Engineer: The target is a thioesterase domain-containing protein from Alphaproteobacteria: MSDGFDPERFFQLARSVGHGRALGLEYQASGVDWVELALPWRSELVSLPETGIMATGAIVSLVDTCSGTAVWTRLGGFKPIVTLDLRLDYLRPAVAGETVIARCECYKLTRKVAFVRGVAHGGDEARAVAHSVATFMITDPAG

The starting binder is a nanobody, numbered sequentially along its chain: EVQLVESGGGLVQAGGSLRLSCVASGITIGNNMLAWYRQPPGNERDWVATIWLDETFYADSVKGRFTVSRDNAKNTLYLQMNSLEPEDTATYYCWDFNAYIWGQGTLVTVSS

This is the structural model for those sequences.
């Protein structure tokens, strides 16, 4: 099998630098067109200390990263991409101590646009924290 | 001004080798995620190879034949291309994922 884009290797590196280190995203699993990442609960990621509820921005970052790497996984490589749209439908808060897992699937790929759907949950998809849809532009240089 | 400048392209016979360079100015490429792409005549730009930190990633079509590397002291990204095939004919571009910039490209022609 080709090892073009390998999400496990990518996230091992990402944890060592920048935004990936700050959030602590952990690779869980992947397939031909999907990626699963975990965001362990940490007090630094909460919106209000007294509730322990994870900040929505952390969940957005988890889902955006998971969605973008699902696109690279389906492409088998590192095409330059940019998020065109990302919408999350929040169903419940992610509570104190709950690791949030996102599973994102690139379900349609055209020449210029990738379409991704996802779910964020705490270990049980039937009790989802959020559902997501995203679109990515596959960028081409203009000049 | 921030620039990436590719060089080292040319005409080569099938089975031959070339080494491409991409020199950065106005930025330090250090730990940036960097890549080579190629655009065959009349086609879309395709990913070739990525280097990030000490790890490298390759498109299936070039794995085992191409090697991406960098020299931080020279602020330069390299692509060593061996066992070239006519299908490798393309304009090759470097890309910096952190700075979001392209070079202007260098043409590689592989004759059969």
């Amino acid at each position: 099998m080709s090892d073009g884009f390998d999400p496990e290797r990518f996230f091992q590196l990402a944890r060592s630098v920048g935004h990936g280190r700050a959030l602590g995203l952990e690779y869980q699993a992947s397939g031909v067109d999907w990626v699963e990442l975990a965001l362990p609960w940490r007090s630094e990621l909460v919106s209000l200390p007294e509730t322990g509820i994870m900040a929505t921005g952390a969940i957005v970052s988890l889902v955006d990263t998971c969605s973008g790497t699902a696109v690279w996984t389906r492409l088998g490589g590192f095409k330059p991409i940019v998020t065109l749209d990302l919408r999350l439908d929040y169903l419940r808060p992610a509570v104190a101590g709950e690791t949030v897992i996102a599973r994102c699937e690139c379900y349609k790929l055209t020449r210029k646009v990738a379409f991704v759907r996802g779910v964020a949950h705490g270990g049980d998809e039937a009790r989802a924290v959020a559902h997501s849809v995203a679109t990515f532009m596959i960028t081409d240089p203009a000049g | 001004e921030v620039q990436l400048v590719e060089s080292g392209g040319g005409l080569v016979q099938a089975g031959g080798s070339l080494r491409l360079s991409c020199v950065a100015s106005g930025i330090t490429i250090g730990n940036n995620m960097l890549a080579w792409y190629r655009q065959p005549p009349g086609n879309e730009r395709d990913w070739v190879a990525t280097i990030w930190l000490d790890e490298t990633f390759y498109a299936d079509s070039v794995k085992g034949r191409f090697t991406v590397s960098r020299d931080n002291a020279k602020n330069t990204l390299y692509l060593q291309m061996n066992s070239l095939e006519p299908e490798d004919t393309a304009t090759y571009y470097c890309w910096d994922f952190n700075a979001y910039i392209w070079g202007q490209g260098t043409l590689v022609t592989v004759s059969s």

What does the site look like?

Analyst: The target offers helical Phe10, Leu13 and Trp72, loop residues Val17, Phe78 and Pro80, and a strand carrying Val82 and Thr83. Charged residues include Asp3, Arg9, Arg21 and Asp140. All structures and binding effects here are computed, not measured.

Engineer: How would you classify the binder variant Thr50Ser+Tyr58Phe?

Analyst: Affinity-reducing, by prediction. In CDR2, Thr50 rests against target Phe78, while Tyr58 only grazes target Asp3 and Gly4. The variant has no reliable pose, so the cost could lie with either the missing methyl or the missing hydroxyl. The starting design remains the parent.

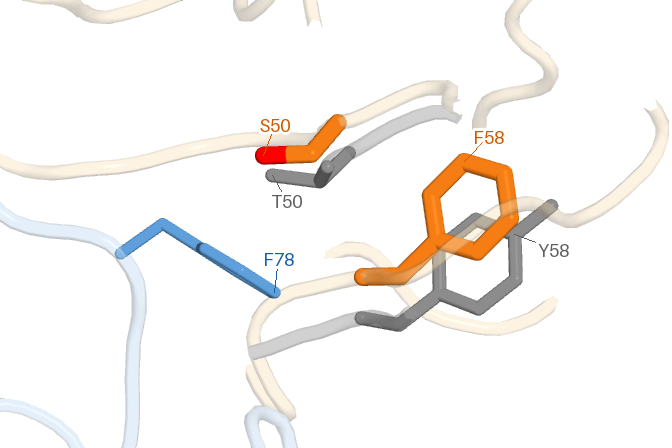
Thr50Ser+Tyr58Phe near target Phe78, with old side chains in gray, new ones in orange and target residues in blue. Each close-up shows one of several predicted models, with close polar atoms joined by dashes; the discussion ignores those that don't recur across predictions.

Engineer: What does Phe97Lys do to binding?

Analyst: It is predicted to impair it. Phe97 in CDR3 lies against target Trp72 and Phe78, and with lysine the model finds no convincing placement. A charged side chain probably suits this aromatic patch poorly.

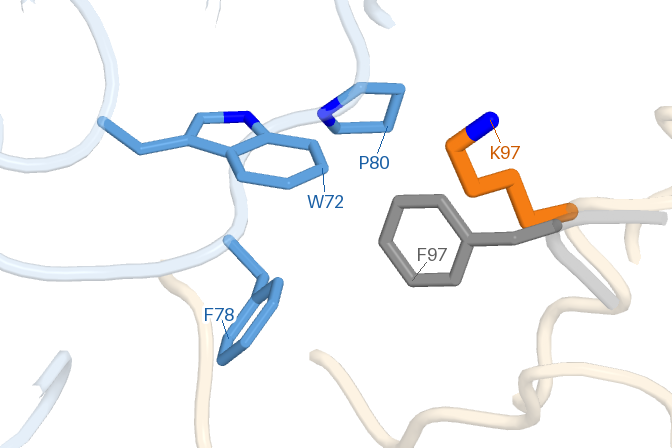
Phe97Lys with target Trp72, Phe78 and Pro80.

Engineer: Is Ala59Gly predicted to bind more strongly?

Analyst: Yes, it appears to, and it becomes the parent. Neither side chain at this CDR2 position holds a target contact. Elsewhere, binder Arg45 gains a hydrogen bond to the target Thr139 backbone and binder Glu55 reaches target Val17, although binder Trp52 and Leu53 leave target Leu13. Glycine's flexibility may let the binder settle differently.

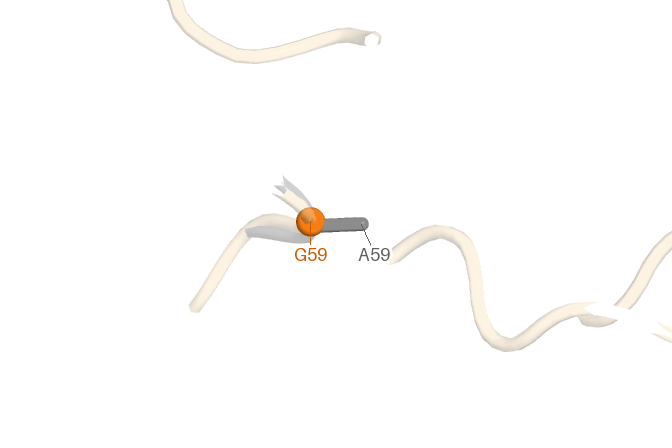
Ala59Gly, with the earlier binder laid onto the new pose and no target residue close enough to draw.

Engineer: Is Glu55Gln+Phe57Leu an upgrade?

Analyst: No, a large predicted downgrade, with no trustworthy pose. In the parent's CDR2, Glu55 touches target Leu13 and Val17, and Phe57 sits against target Phe10, Leu13 and Phe78. Leucine may cover that cluster less well than a ring, but the two substitutions cannot be separated.

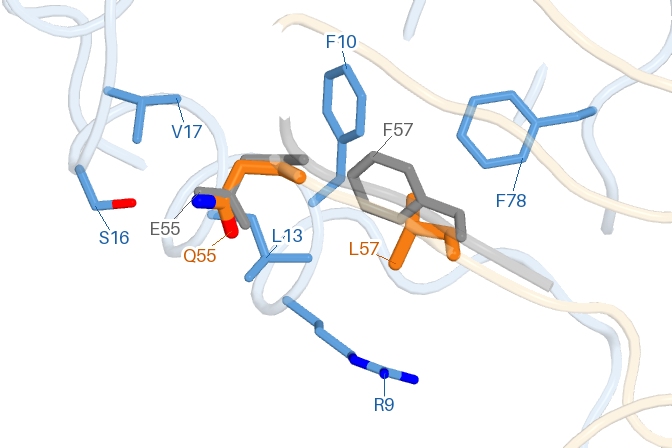
Glu55Gln+Phe57Leu with target Arg9, Phe10, Leu13, Val17 and Phe78.

Engineer: Where does Asp54Met fall?

Analyst: It is predicted to be neutral, so the parent stays. Neither aspartate nor methionine at this CDR2 position engages the target consistently, which may explain the tolerance.

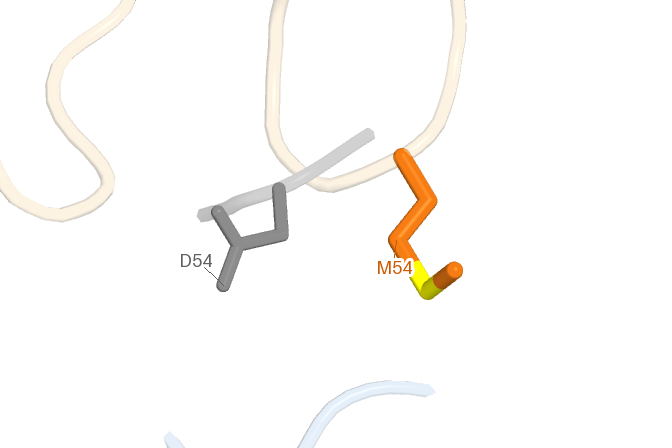
Asp54Met, with no target residue near enough to show.

Engineer: How does Met33Phe+Glu55Asp affect binding?

Analyst: It is expected to impair it severely, and the pose is uncertain. Met33 in CDR1 fits among target Phe10, Trp72 and Phe78, where a rigid ring might crowd its neighbors. Aspartate also shortens the side chain touching target Leu13 and Val17, so the blame is unresolved.

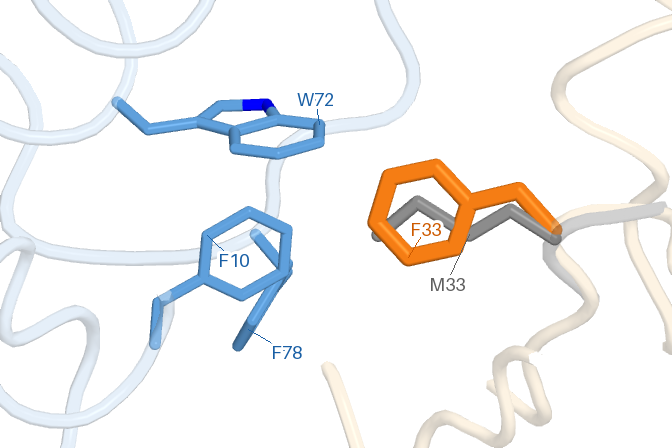
Met33Phe, laid onto the parent's pose, with target Phe10, Trp72 and Phe78.

Engineer: Should Trp52Arg+Leu53Ser bind more strongly?

Analyst: No, it appears far weaker in the model and lacks a dependable pose. In CDR2, Trp52 covers target Phe10 and Ala14, and Leu53 meets target Val17. Putting a charge and a small hydroxyl there plausibly spoils the hydrophobic match.

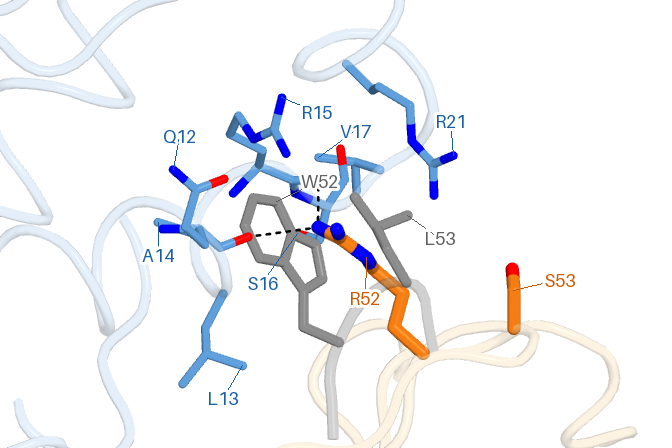
Trp52Arg+Leu53Ser with target Leu13, Ala14, Val17 and Arg21.

Engineer: Does Trp52Leu+Asp54Met count as an upgrade?

Analyst: Yes, a predicted upgrade, and the new parent. Leu52 keeps target Phe10 but gives up Ala14, Met54 has no lasting contact, and binder Lys63 now leans on target Asp3. Since Asp54Met alone is neutral, Trp52Leu is the likelier cause. A smaller hydrophobic side chain may sit more comfortably against the helix.

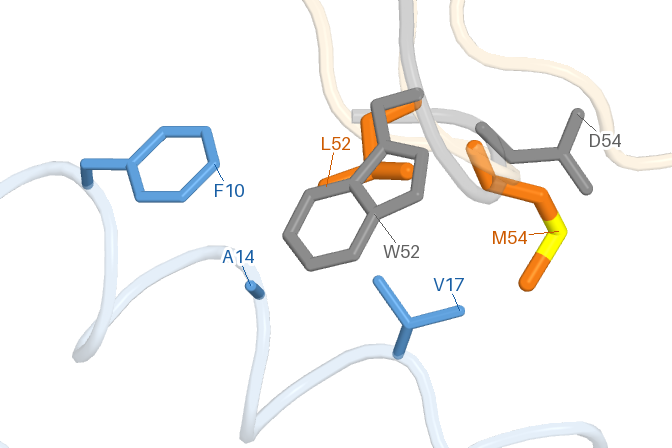
Trp52Leu+Asp54Met with target Phe10, Ala14 and Val17.

Engineer: How do you class Gly59His+Tyr100Leu?

Analyst: Affinity-reducing in the prediction, so it is set aside. In CDR3, Leu100 still touches target Val82 but lacks the hydrogen bond Tyr100 makes to the target Thr83 backbone. His59 merely brushes target Ser2 and Asp3, and binder Lys63 loses its salt bridge to that aspartate. Either loss could matter.

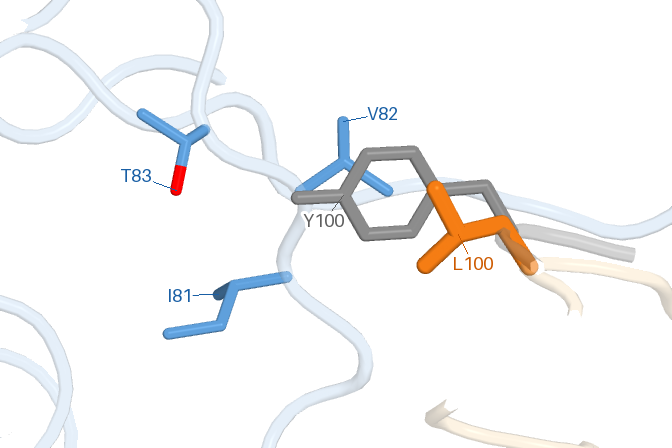
Tyr100Leu with target Ile81, Val82 and Thr83.

Engineer: What is the effect of Leu53Phe+Tyr58Asn?

Analyst: Predicted binding is essentially unchanged, and the parent stands. Phe53 meets target Val17 as leucine does, suggesting that either hydrophobic side chain serves. Asn58 drops only tyrosine's marginal contact with target Asp3.

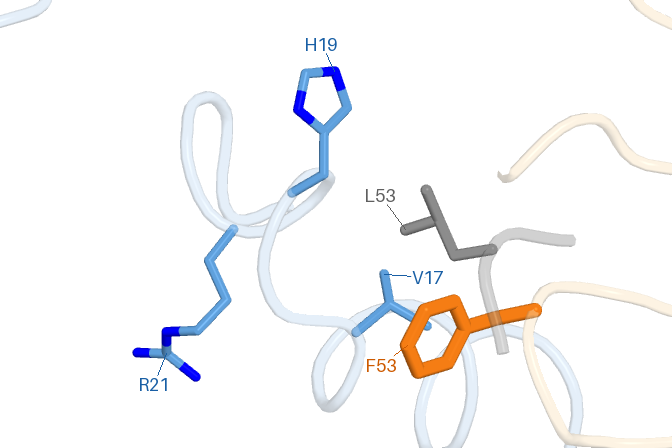
Leu53Phe with target Val17, His19 and Arg21.

Engineer: Is Asn31Asp expected to bind more strongly?

Analyst: No, it appears comparable and is not kept. This CDR1 position has no stable target contact before or after, so the new charge seems to lack a partner.

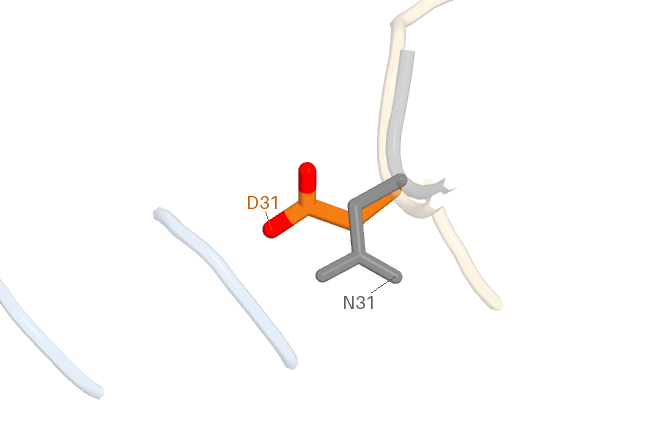
Asn31Asp, with no target residue within drawing range.

Engineer: Would Leu52Tyr+Leu53Asn be an upgrade?

Analyst: No, a steep predicted downgrade, without a credible pose. The two leucines contact target Phe10 and Val17, respectively. As with Trp52Arg+Leu53Ser, both positions gain polar groups, which probably suit this nonpolar surface poorly.

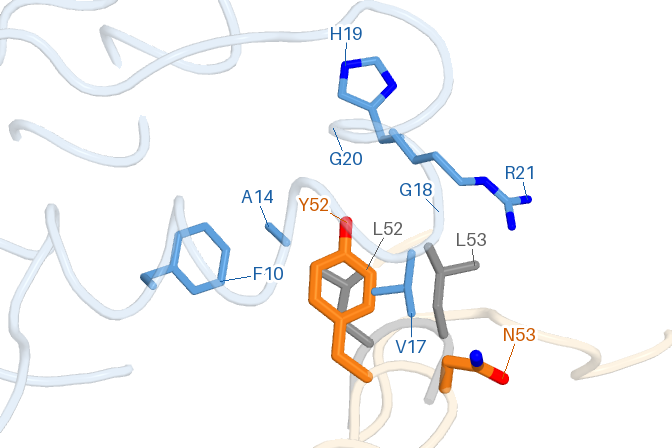
Leu52Tyr+Leu53Asn with target Phe10, Ala14, Val17 and Arg21.

Engineer: Which category fits Glu55Trp+Phe97Pro?

Analyst: Strongly affinity-reducing, as modelled, with no settled pose. Proline removes the ring lying against target Trp72 and Pro80 and may distort CDR3. Tryptophan adds bulk where Glu55 touches target Leu13. Either could be responsible.

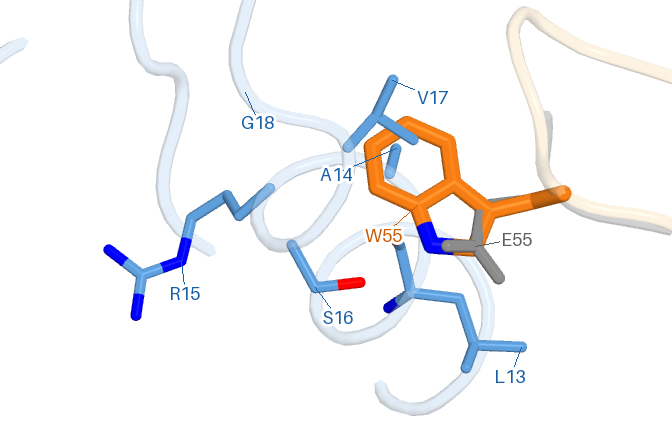
Glu55Trp, laid onto the parent's pose, with target Leu13, Ala14, Ser16 and Val17.

Engineer: What does Glu55Gly+Asn98Asp do to binding?

Analyst: It is predicted to enhance it, and the variant becomes the parent. In CDR3, Asp98 forms a salt bridge with target Arg21, where asparagine has no steady partner. Gly55 hardly reaches target Leu13, but binder Leu52 gains target Leu13 and Ala14, and binder Thr56 makes a backbone hydrogen bond to target Arg9. Charge pairing and a closer CDR2 fit may both contribute.

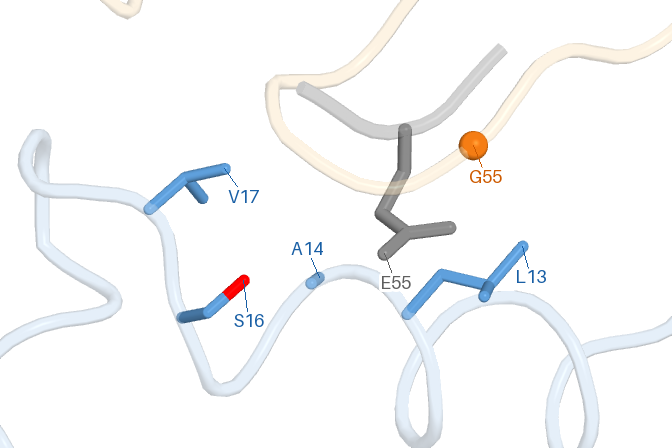
Glu55Gly with target Leu13, Ala14, Ser16 and Val17.

Engineer: Is Leu52Lys+Tyr58Arg predicted to bind more strongly?

Analyst: No, it appears much weaker, and its placement is unreliable. Lysine brings a charge to where Leu52 meets target Phe10, Leu13 and Ala14. That is the likelier problem, since Tyr58 only skims target Asp3, though neither substitution is tested alone.

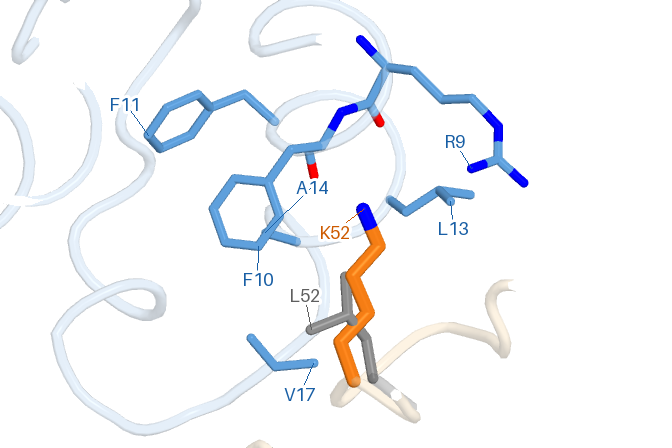
Leu52Lys, laid onto the parent's pose, with target Phe10, Leu13 and Ala14.

Engineer: Which design is best overall?

Analyst: The one carrying Trp52Leu+Asp54Met+Glu55Gly+Ala59Gly+Asn98Asp. It is predicted to bind far better than the start, with a confidently modelled interface.

Its sequence is: EVQLVESGGGLVQAGGSLRLSCVASGITIGNNMLAWYRQPPGNERDWVATILLMGTFYGDSVKGRFTVSRDNAKNTLYLQMNSLEPEDTATYYCWDFDAYIWGQGTLVTVSS

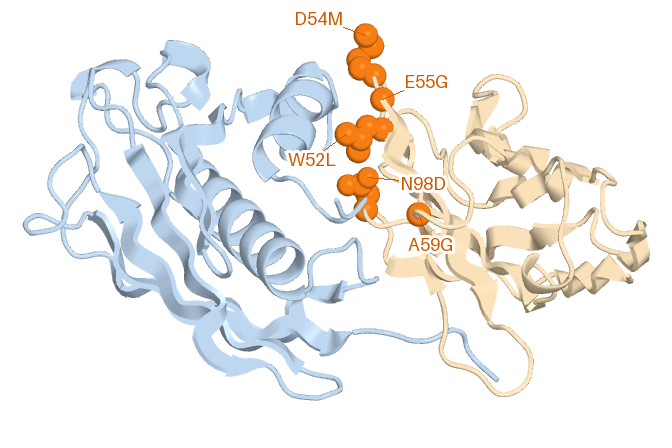
The final complex, with the target in pale blue, the binder in pale orange and side chains that differ from the start as orange spheres.

Engineer: So what does this target want from a binder?

Analyst: The predictions favor hydrophobic cover for target Phe10, Leu13, Val17, Trp72 and Phe78. The binder supplies it through Met33, Leu52, leucine or phenylalanine at 53, Phe57 and Phe97, helped by Trp47 and Thr50. Binder Tyr37, Trp95 and Trp102 cover target Pro80.

Around that core, they favor matched polar partners: binder Asp98 for target Arg21, binder Arg45 and Lys63 for target Asp140 and Asp3, and binder Tyr100 hydrogen bonding to target Thr83. Glycine suits binder position 59 and, alongside Asp98, position 55, while 31 and 54 seem tolerant.

They argue against lysine or proline at binder position 97, charged or polar replacements at 52 and 53, and possibly extra bulk at 33 or 55, though most of those warnings rest on paired substitutions.